Side-chain mutations in a minibinder against a DUF669 domain-containing protein

The site on this DUF669 domain-containing protein posed a problem of mixed chemistry. Its strands, loops and short helical stretch presented many arginines and lysines, interspersed with acidic groups, tyrosines and aliphatic side chains. A binder had to accommodate these charges while covering the nonpolar surface between them. The structures described here were models, and every effect on binding was computed from them, not measured.

Target sequence: MATVSLKEITESSGRPYLPNGTYTLRIVEAERKVSSKGNDMVAVVAEVVEPTEVNGPNGFVEVGGVQVRDYPLIPSRSLKEYHKIFDLPEEFELEDYDEIADGIKGKAFKAVLYTKSEARMDEITGDPMIDPISNQPLATYRYNVERRLEAAPDHDLG

Starting sequence of the 92-residue binder: SSEILREVIKDDEELYSLFDLYINGELNEEEVSGISDDDIQEKRDELRDIFDDNGLEPENEELSEAQKDVSFGFLSQLDYLLNEDFYDAEEQ

Predicted structure:
């Protein structure tokens, strides 16, 4: 039996590089959570609606449907941006936030994203992984929502 | 290239200290355990205002990629410290 361990790091991290810029996102999940540190926050999962393709180093890459996550603390400036763009209450009881979060599911907004590249680390050795062809470090990408600019029109079927 | 960022934050001793930790690879939960999450978030918000006031934004074509990585990497690391359990699960 030949044991072949393929480095699937690229496939398991699967996320494309998103050039920094403005994207239209649609919220697919929003849920109040509490972190392990005891911080109240909203876990937002959004997906890219526009653009659907971006210029990558090897040509256009499909990015429509890529998920972007955001974890604004309650309270925070980031959460206030969501409240402003979606016209949500300026004052609320924390226990009411599950309903508020539920109310923003499906809404779309324009956001400025910054993508941080991080070295992909071998889980066993702890060493940085290197692409044997390019001799460059392999990267994973973390998308950061820097700004929530404005609500965007959802699909309008009238 | 950290000089642009250092110039715009030079008068904020706390931000400057946090940035020194960041650039030395030492901005992590252990090194900042004496600072509350509320204080870290306040500094992230203040840093964002400083960026806005000085035209430092991810889409700025006049900034090199290295300059963007230093500045926005710092912001990203502050955000990571606030929510690392969710970011770490996302990496799985």
């Amino acid at each position: 039996m030949a044991t072949v361990s393929l480095k699937e790091i690229t496939e398991s991290s699967g996320r494309p590089y998103l050039p920094n810029g403005t994207y239209t996102l649609r919220i697919v999940e929003a849920e109040r959570k509490v972190s392990s540190k005891g911080n109240d926050m909203v876990a937002v999962v959004a997906e890219v609606v526009e653009p659907t393709e971006v210029n990558g180093p090897n040509g256009f890459v499909e990015v429509g449907g890529v998920q972007v996550r955001d974890y604004p603390l309650i309270p925070s400036r980031s959460l206030k941006e969501y409240h402003k763009i979606f016209d949500l209450p300026e004052e609320f009881e924390l226990e009411d936030y599950d309903e508020i979060a539920d109310g923003i599911k499906g809404k779309a907004f324009k956001a400025v994203l910054y993508t941080k590249s991080e070295a992909r680390m071998d889980e066993i050795t702890g060493d940085p992984m290197i692409d044997p062809i390019s001799n460059q470090p392999l990267a994973t990408y973390r998308y950061n929502v820097e700004r929530r600019l404005e609500a965007a029109p959802d699909h309008d079927l009238g | 290239s950290s000089e642009i960022l250092r110039e715009v934050i030079k008068d904020d001793e706390e931000l400057y200290s946090l940035f020194d930790l960041y650039i030395n690879g030492e901005l992590n939960e252990e090194e900042v355990s004496g600072i509350s999450d509320d204080d870290i978030q306040e500094k992230r918000d203040e840093l964002r205002d400083i960026f806005d006031d000085n035209g430092l934004e991810p889409e700025n074509e006049e900034l090199s990629e290295a300059q963007k990585d230093v500045s926005f990497g710092f912001l990203s690391q502050l955000d990571y410290l606030l929510n690392e359990d969710f970011y770490d699960a996302e990496e799985q």

The binder met the target mainly through helices 3 and 4 and the loop between them. Each mutant was built on, and compared with, the best design at that point, called the template. All mutations were in the binder.

Mutant 1. E29->D and N83->W were introduced together. Loop residue E29 had only grazed target K37, while N83, in helix 4, lay against target Y71 and hydrogen-bonded to its backbone. The modelled interaction was essentially unchanged, and neither mutation was kept. D29 formed a salt bridge with K37, and W83 rested on target M41 and Y71 without the backbone hydrogen bond. The gains and the loss may have offset one another.

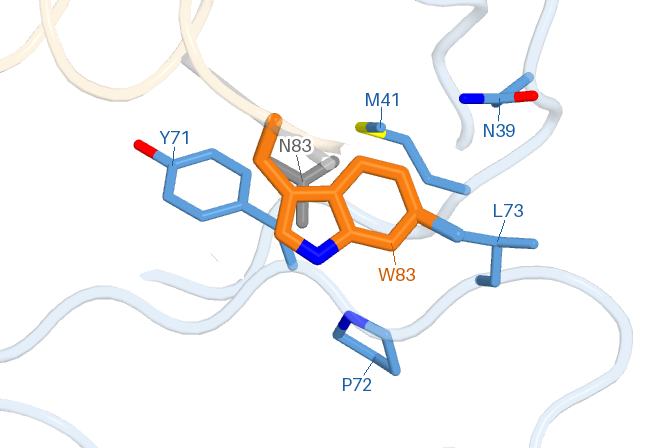
Binder N83->W near target M41 and Y71, with the old side chain in gray, the new one in orange and target residues in blue. Throughout, dashed lines are the polar contacts of just the one model drawn; the description keeps to bonds found in a majority of the models.

Mutant 2. R48->Y in helix 3 was combined with E90->A in helix 4. R48 had sat close to the like charge of target R147, and E90 had formed salt bridges with target R15 and R69. The calculation strongly favored this mutant, which became the template. Y48 packed against target R77, E146 and R147 and hydrogen-bonded to the E146 backbone, while A90 still touched R69. Binder R44 and D45 gained hydrogen bonds to target S78 and the R77 backbone, respectively, and binder E59 left target G21 and T22. Replacing a repelled cation with a ring able to lie against arginines was a plausible source of the gain, although neither mutation was tested alone.

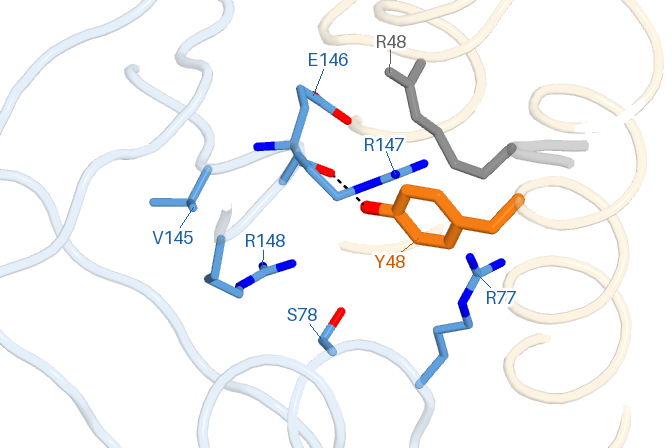
Binder R48->Y beside target R77, E146 and R147.

Mutant 3. E59->D shortened a loop residue that, in the new template, lay on target R147 and L149 and formed a salt bridge with R147. D79->E lengthened a helix 4 residue near the like charge of target D70. The pair was a much poorer predicted binder. D59 made only a glancing contact with target T22, and E79 remained near D70. The shorter loop residue may have been unable to reach R147, but its effect could not be separated from that of E79.

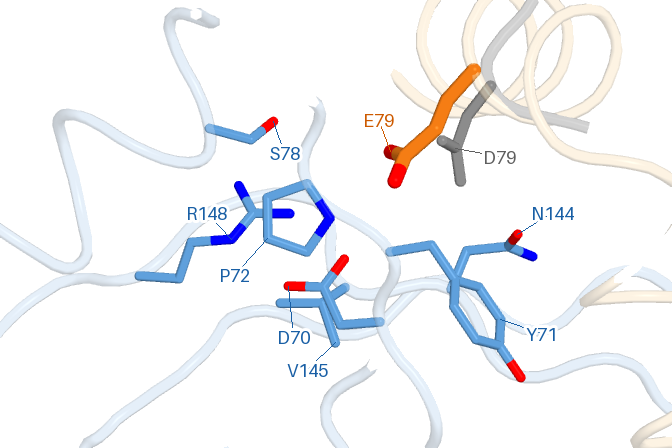
Binder D79->E with target D70, Y71 and neighboring residues.

Mutant 4. D49->E in helix 3 accompanied P58->Y in the following loop. D49 had been paired with target R77, and P58 had rested on target V112, E146 and R147. This mutant came out far behind in the prediction. E49 retained the salt bridge, whereas Y58 lay against target N20, G21 and V112 and hydrogen-bonded to the N20 backbone. Binder E59 also lost its hold on target R147 and L149. Exchanging the compact, rigid proline for a large ring possibly displaced the loop, though E49 may have contributed to the decline.

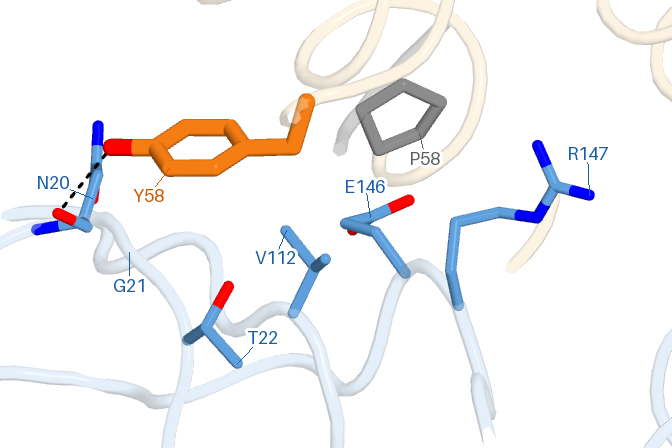
Binder P58->Y among target N20, G21, V112, E146 and R147.

Mutant 5. L75->A trimmed a helix 4 residue that had only brushed target E146. The modelled interaction became much weaker. A75 made no persistent target contact, binder Y48 and P58 both lost their packing against target R147, and Y48 lost its hydrogen bond to the E146 backbone. The leucine's own marginal contact did not explain so large an effect. It may instead have supported the binder's fold and thereby positioned other interface residues.

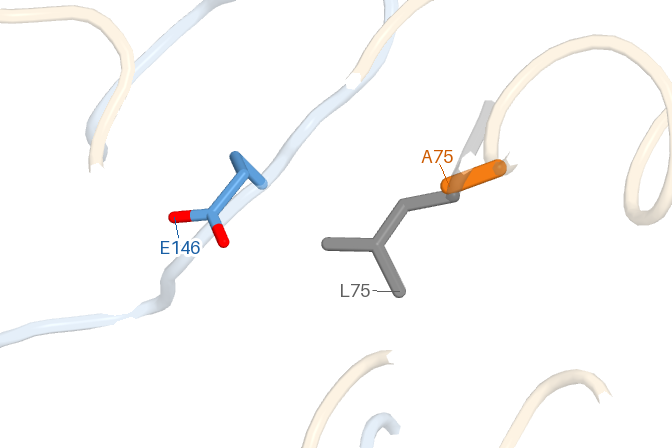
Binder L75->A near target E146.

Mutant 6. F86->L altered a helix 4 residue whose ring had covered target K33, V34, S35, M41 and Y71. The calculation strongly disfavored the mutation. L86 still reached M41 and Y71 but no longer met the strand from K33 to S35. Hydrophobicity alone therefore seemed insufficient, and the broad, flat ring was probably needed to span this patch.

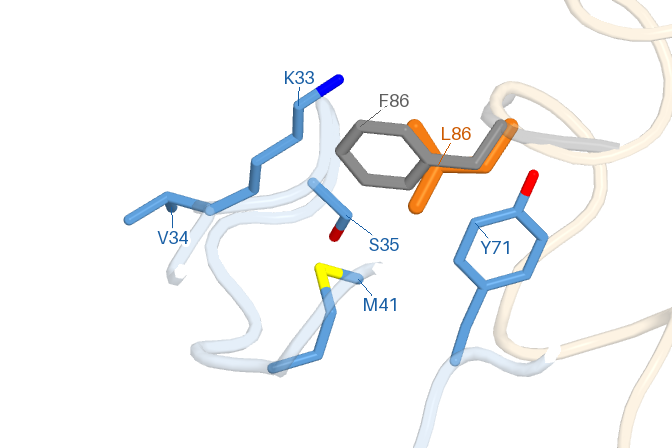
Binder F86->L with target K33, V34, S35, M41 and Y71.

Mutant 7. S76->V and E91->D were both made in helix 4. S76 had fitted against target Y114 and N144 and hydrogen-bonded to target E146, while E91 had formed a salt bridge with target R15. The mutant fell far behind the template in the prediction. No reliable binding pose emerged, so new contacts could not be assigned. A branched side chain lacking a hydroxyl might have suited the close, polar surroundings of position 76 poorly, but either mutation could have been responsible.

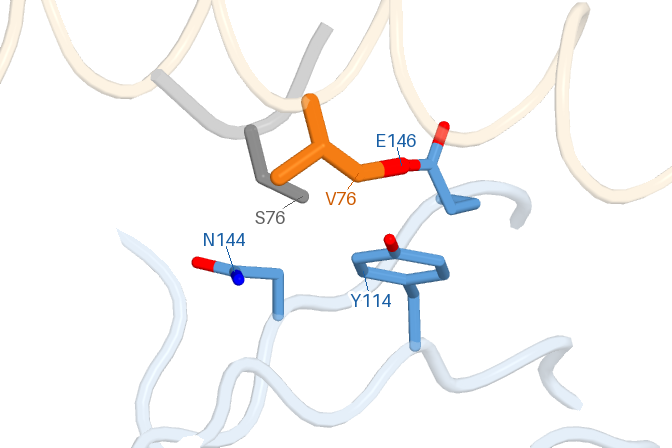
Binder S76->V with target Y114, N144 and E146.

Mutant 8. L81->I changed a helix 4 residue that had used its backbone to hydrogen-bond to target K37. Predicted binding stayed about level, and the template was retained. I81 made the same hydrogen bond. Because this was a main-chain contact, an exchange between similar aliphatic side chains presumably mattered little.

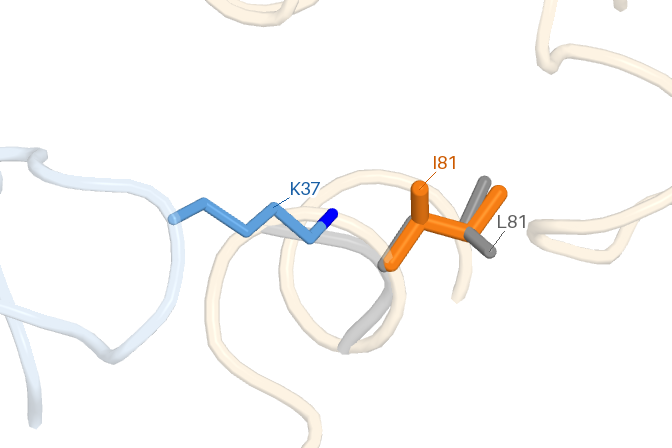
Binder L81->I beside target K37.

Mutant 9. D37->E added a methylene group to a helix 3 residue that had formed a salt bridge with target K37 and had both touched and hydrogen-bonded to target N39. The result was a far poorer predicted binder. E37 kept the hydrogen bond and lay against K37, but the salt bridge and the packing on N39 were gone. With the charge unchanged, the likely cause was a carboxylate carried beyond its best position.

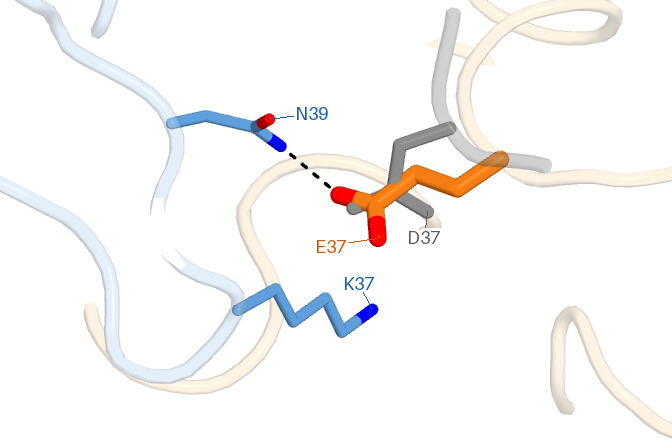
Binder D37->E with target K37 and N39.

Mutant 10. F72->M replaced a helix 4 ring that had rested on target Y114 and E146. The modelled interaction grew stronger, and the mutation was carried into the template. M72 preserved both contacts and also reached target N20, while binder Y87 gained packing against target R142. The flexible methionine probably followed this uneven surface better than a rigid ring could.

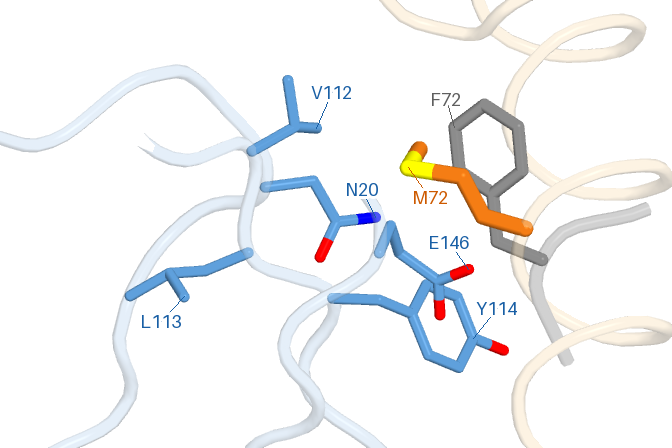
Binder F72->M among target N20, Y114 and E146.

Mutant 11. E91->Q removed the charge from the residue near the end of helix 4 that had paired with target R15. The calculation showed no clear preference, and the mutation was not adopted. Q91 hydrogen-bonded to target R15, E118 and the backbone of Y141. Neutral polar contacts were apparently able to substitute for the salt bridge.

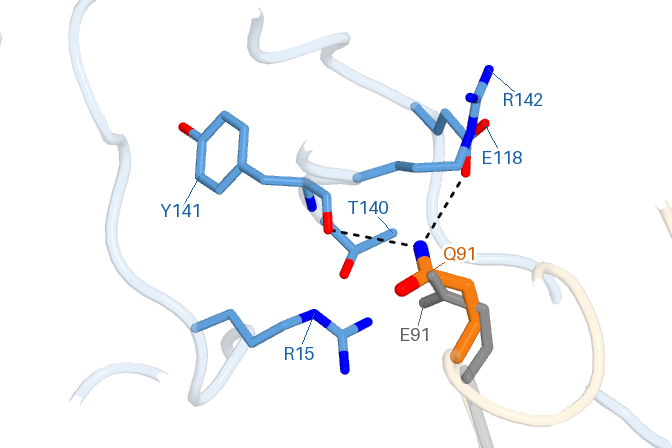
Binder E91->Q with target R15, E118 and Y141.

Mutant 12. E29->I and D85->M exchanged two acidic residues for hydrophobic ones. In this template, loop residue E29 had formed a salt bridge with target K37, and D85 in helix 4 had hydrogen-bonded to both the side chain and the backbone of target S36. The pair was heavily disfavored by the calculation, which placed the binder in no dependable pose. Neither new side chain could have reproduced those polar bonds to the target loop, which might account for the outcome, though the share of each mutation was unknown.

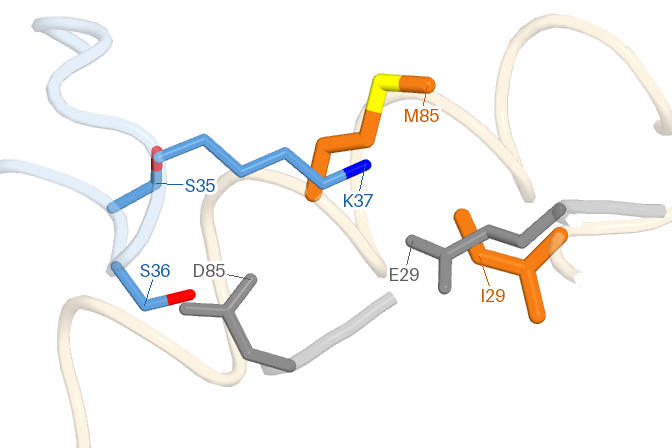
Binder D85->M and E29->I, with the mutant laid onto the template's pose, near target S35, S36 and K37.

Mutant 13. Y87->E and A90->Q were introduced into helix 4. Y87 had packed against target Y71 and R142 and hydrogen-bonded to target N144, and A90 had touched target R69. The modelled interaction weakened sharply. E87 formed a salt bridge with R142, whereas Q90 merely skimmed Y71. Elsewhere, binder E29 and L81 lost their bonds to target K37, and binder S76 lost its bond to target E146. The new ion pair probably did not make up for the lost aromatic packing, although Q90 could also have been at fault.

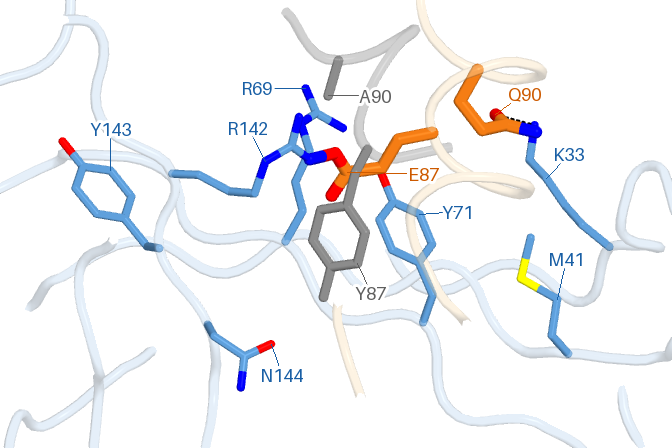
Binder Y87->E and A90->Q with target R69, Y71, R142 and N144.

Mutant 14. E91->Y placed an aromatic ring where the glutamate had paired with target R15. This mutant came out ahead in the prediction and became the template. Y91 packed against target R15, R69, R142 and Y143, hydrogen-bonded to the backbones of R69 and Y143, and bound R15 through its own backbone. Binder Q77 lost a hydrogen bond to target K116. Since glutamine had made little difference at position 91, the gain likely arose from the ring's packing among arginines and the anchoring of its hydroxyl, more than from removal of the charge.

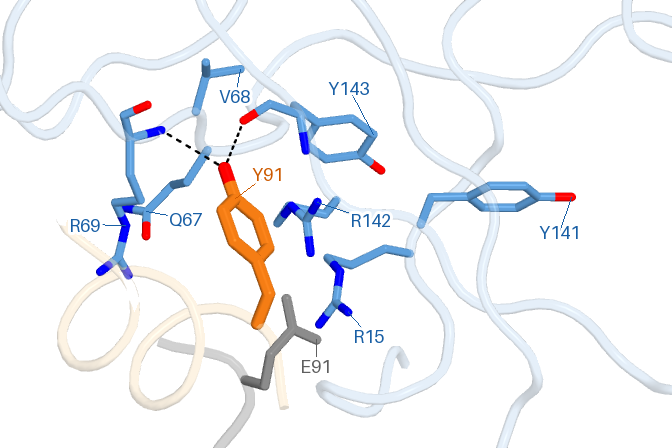
Binder E91->Y among target R15, R69, R142 and Y143.

Mutant 15. Y48->E was paired with L81->F. Y48 had lain against target R77 and R147 and hydrogen-bonded to target S78, R148 and the E146 backbone, while the L81 backbone had bonded to target K37. The mutant was a poorer predicted binder. E48 formed salt bridges with R77 and R147 but lost the tyrosine's hydrogen bonds and approached the like charge of target E81. Binder F81 kept the backbone bond to K37. Position 48 was thus the more likely source of the decline, although an effect of the phenylalanine was not excluded.

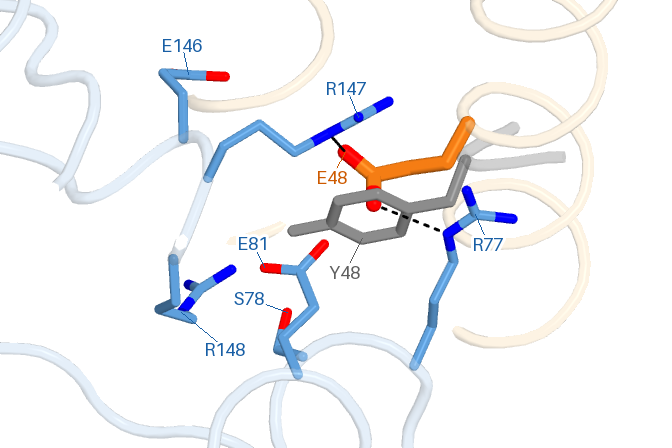
Binder Y48->E with target R77, S78, E81 and R147.

The best design overall was mutant 14, which carried R48->Y, F72->M, E90->A and E91->Y. It was a far better predicted binder than the starting design, and its interface was modelled with confidence.

Final sequence: SSEILREVIKDDEELYSLFDLYINGELNEEEVSGISDDDIQEKRDELYDIFDDNGLEPENEELSEAQKDVSMGFLSQLDYLLNEDFYDAAYQ

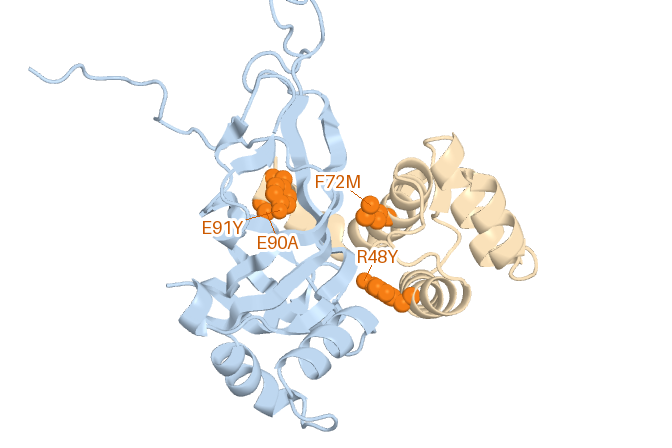
The final complex, with the target in pale blue, the binder in pale orange and the side chains that differ from the start as orange spheres.

Taken together, the predictions favored aromatic residues against this target's arginines. The clearest case was tyrosine at binder position 91, with support from paired mutations for tyrosines at 48 and 87. They also favored phenylalanine at 86 over the patch around target M41 and Y71, flexible methionine at 72 against target Y114, short aspartate at 37 beside target K37, and leucine at 75, probably as structural support. With less certainty, they favored retaining binder P58 and E59 by target R147, a small polar residue at 76, and acidic residues at 29 and 85 facing target K37 and S36. The changes to avoid, on this computed evidence, were shrinking binder F86 or L75, lengthening D37 and, more tentatively, placing a cation beside target R147 or trading a well-packed tyrosine for glutamate to gain a salt bridge.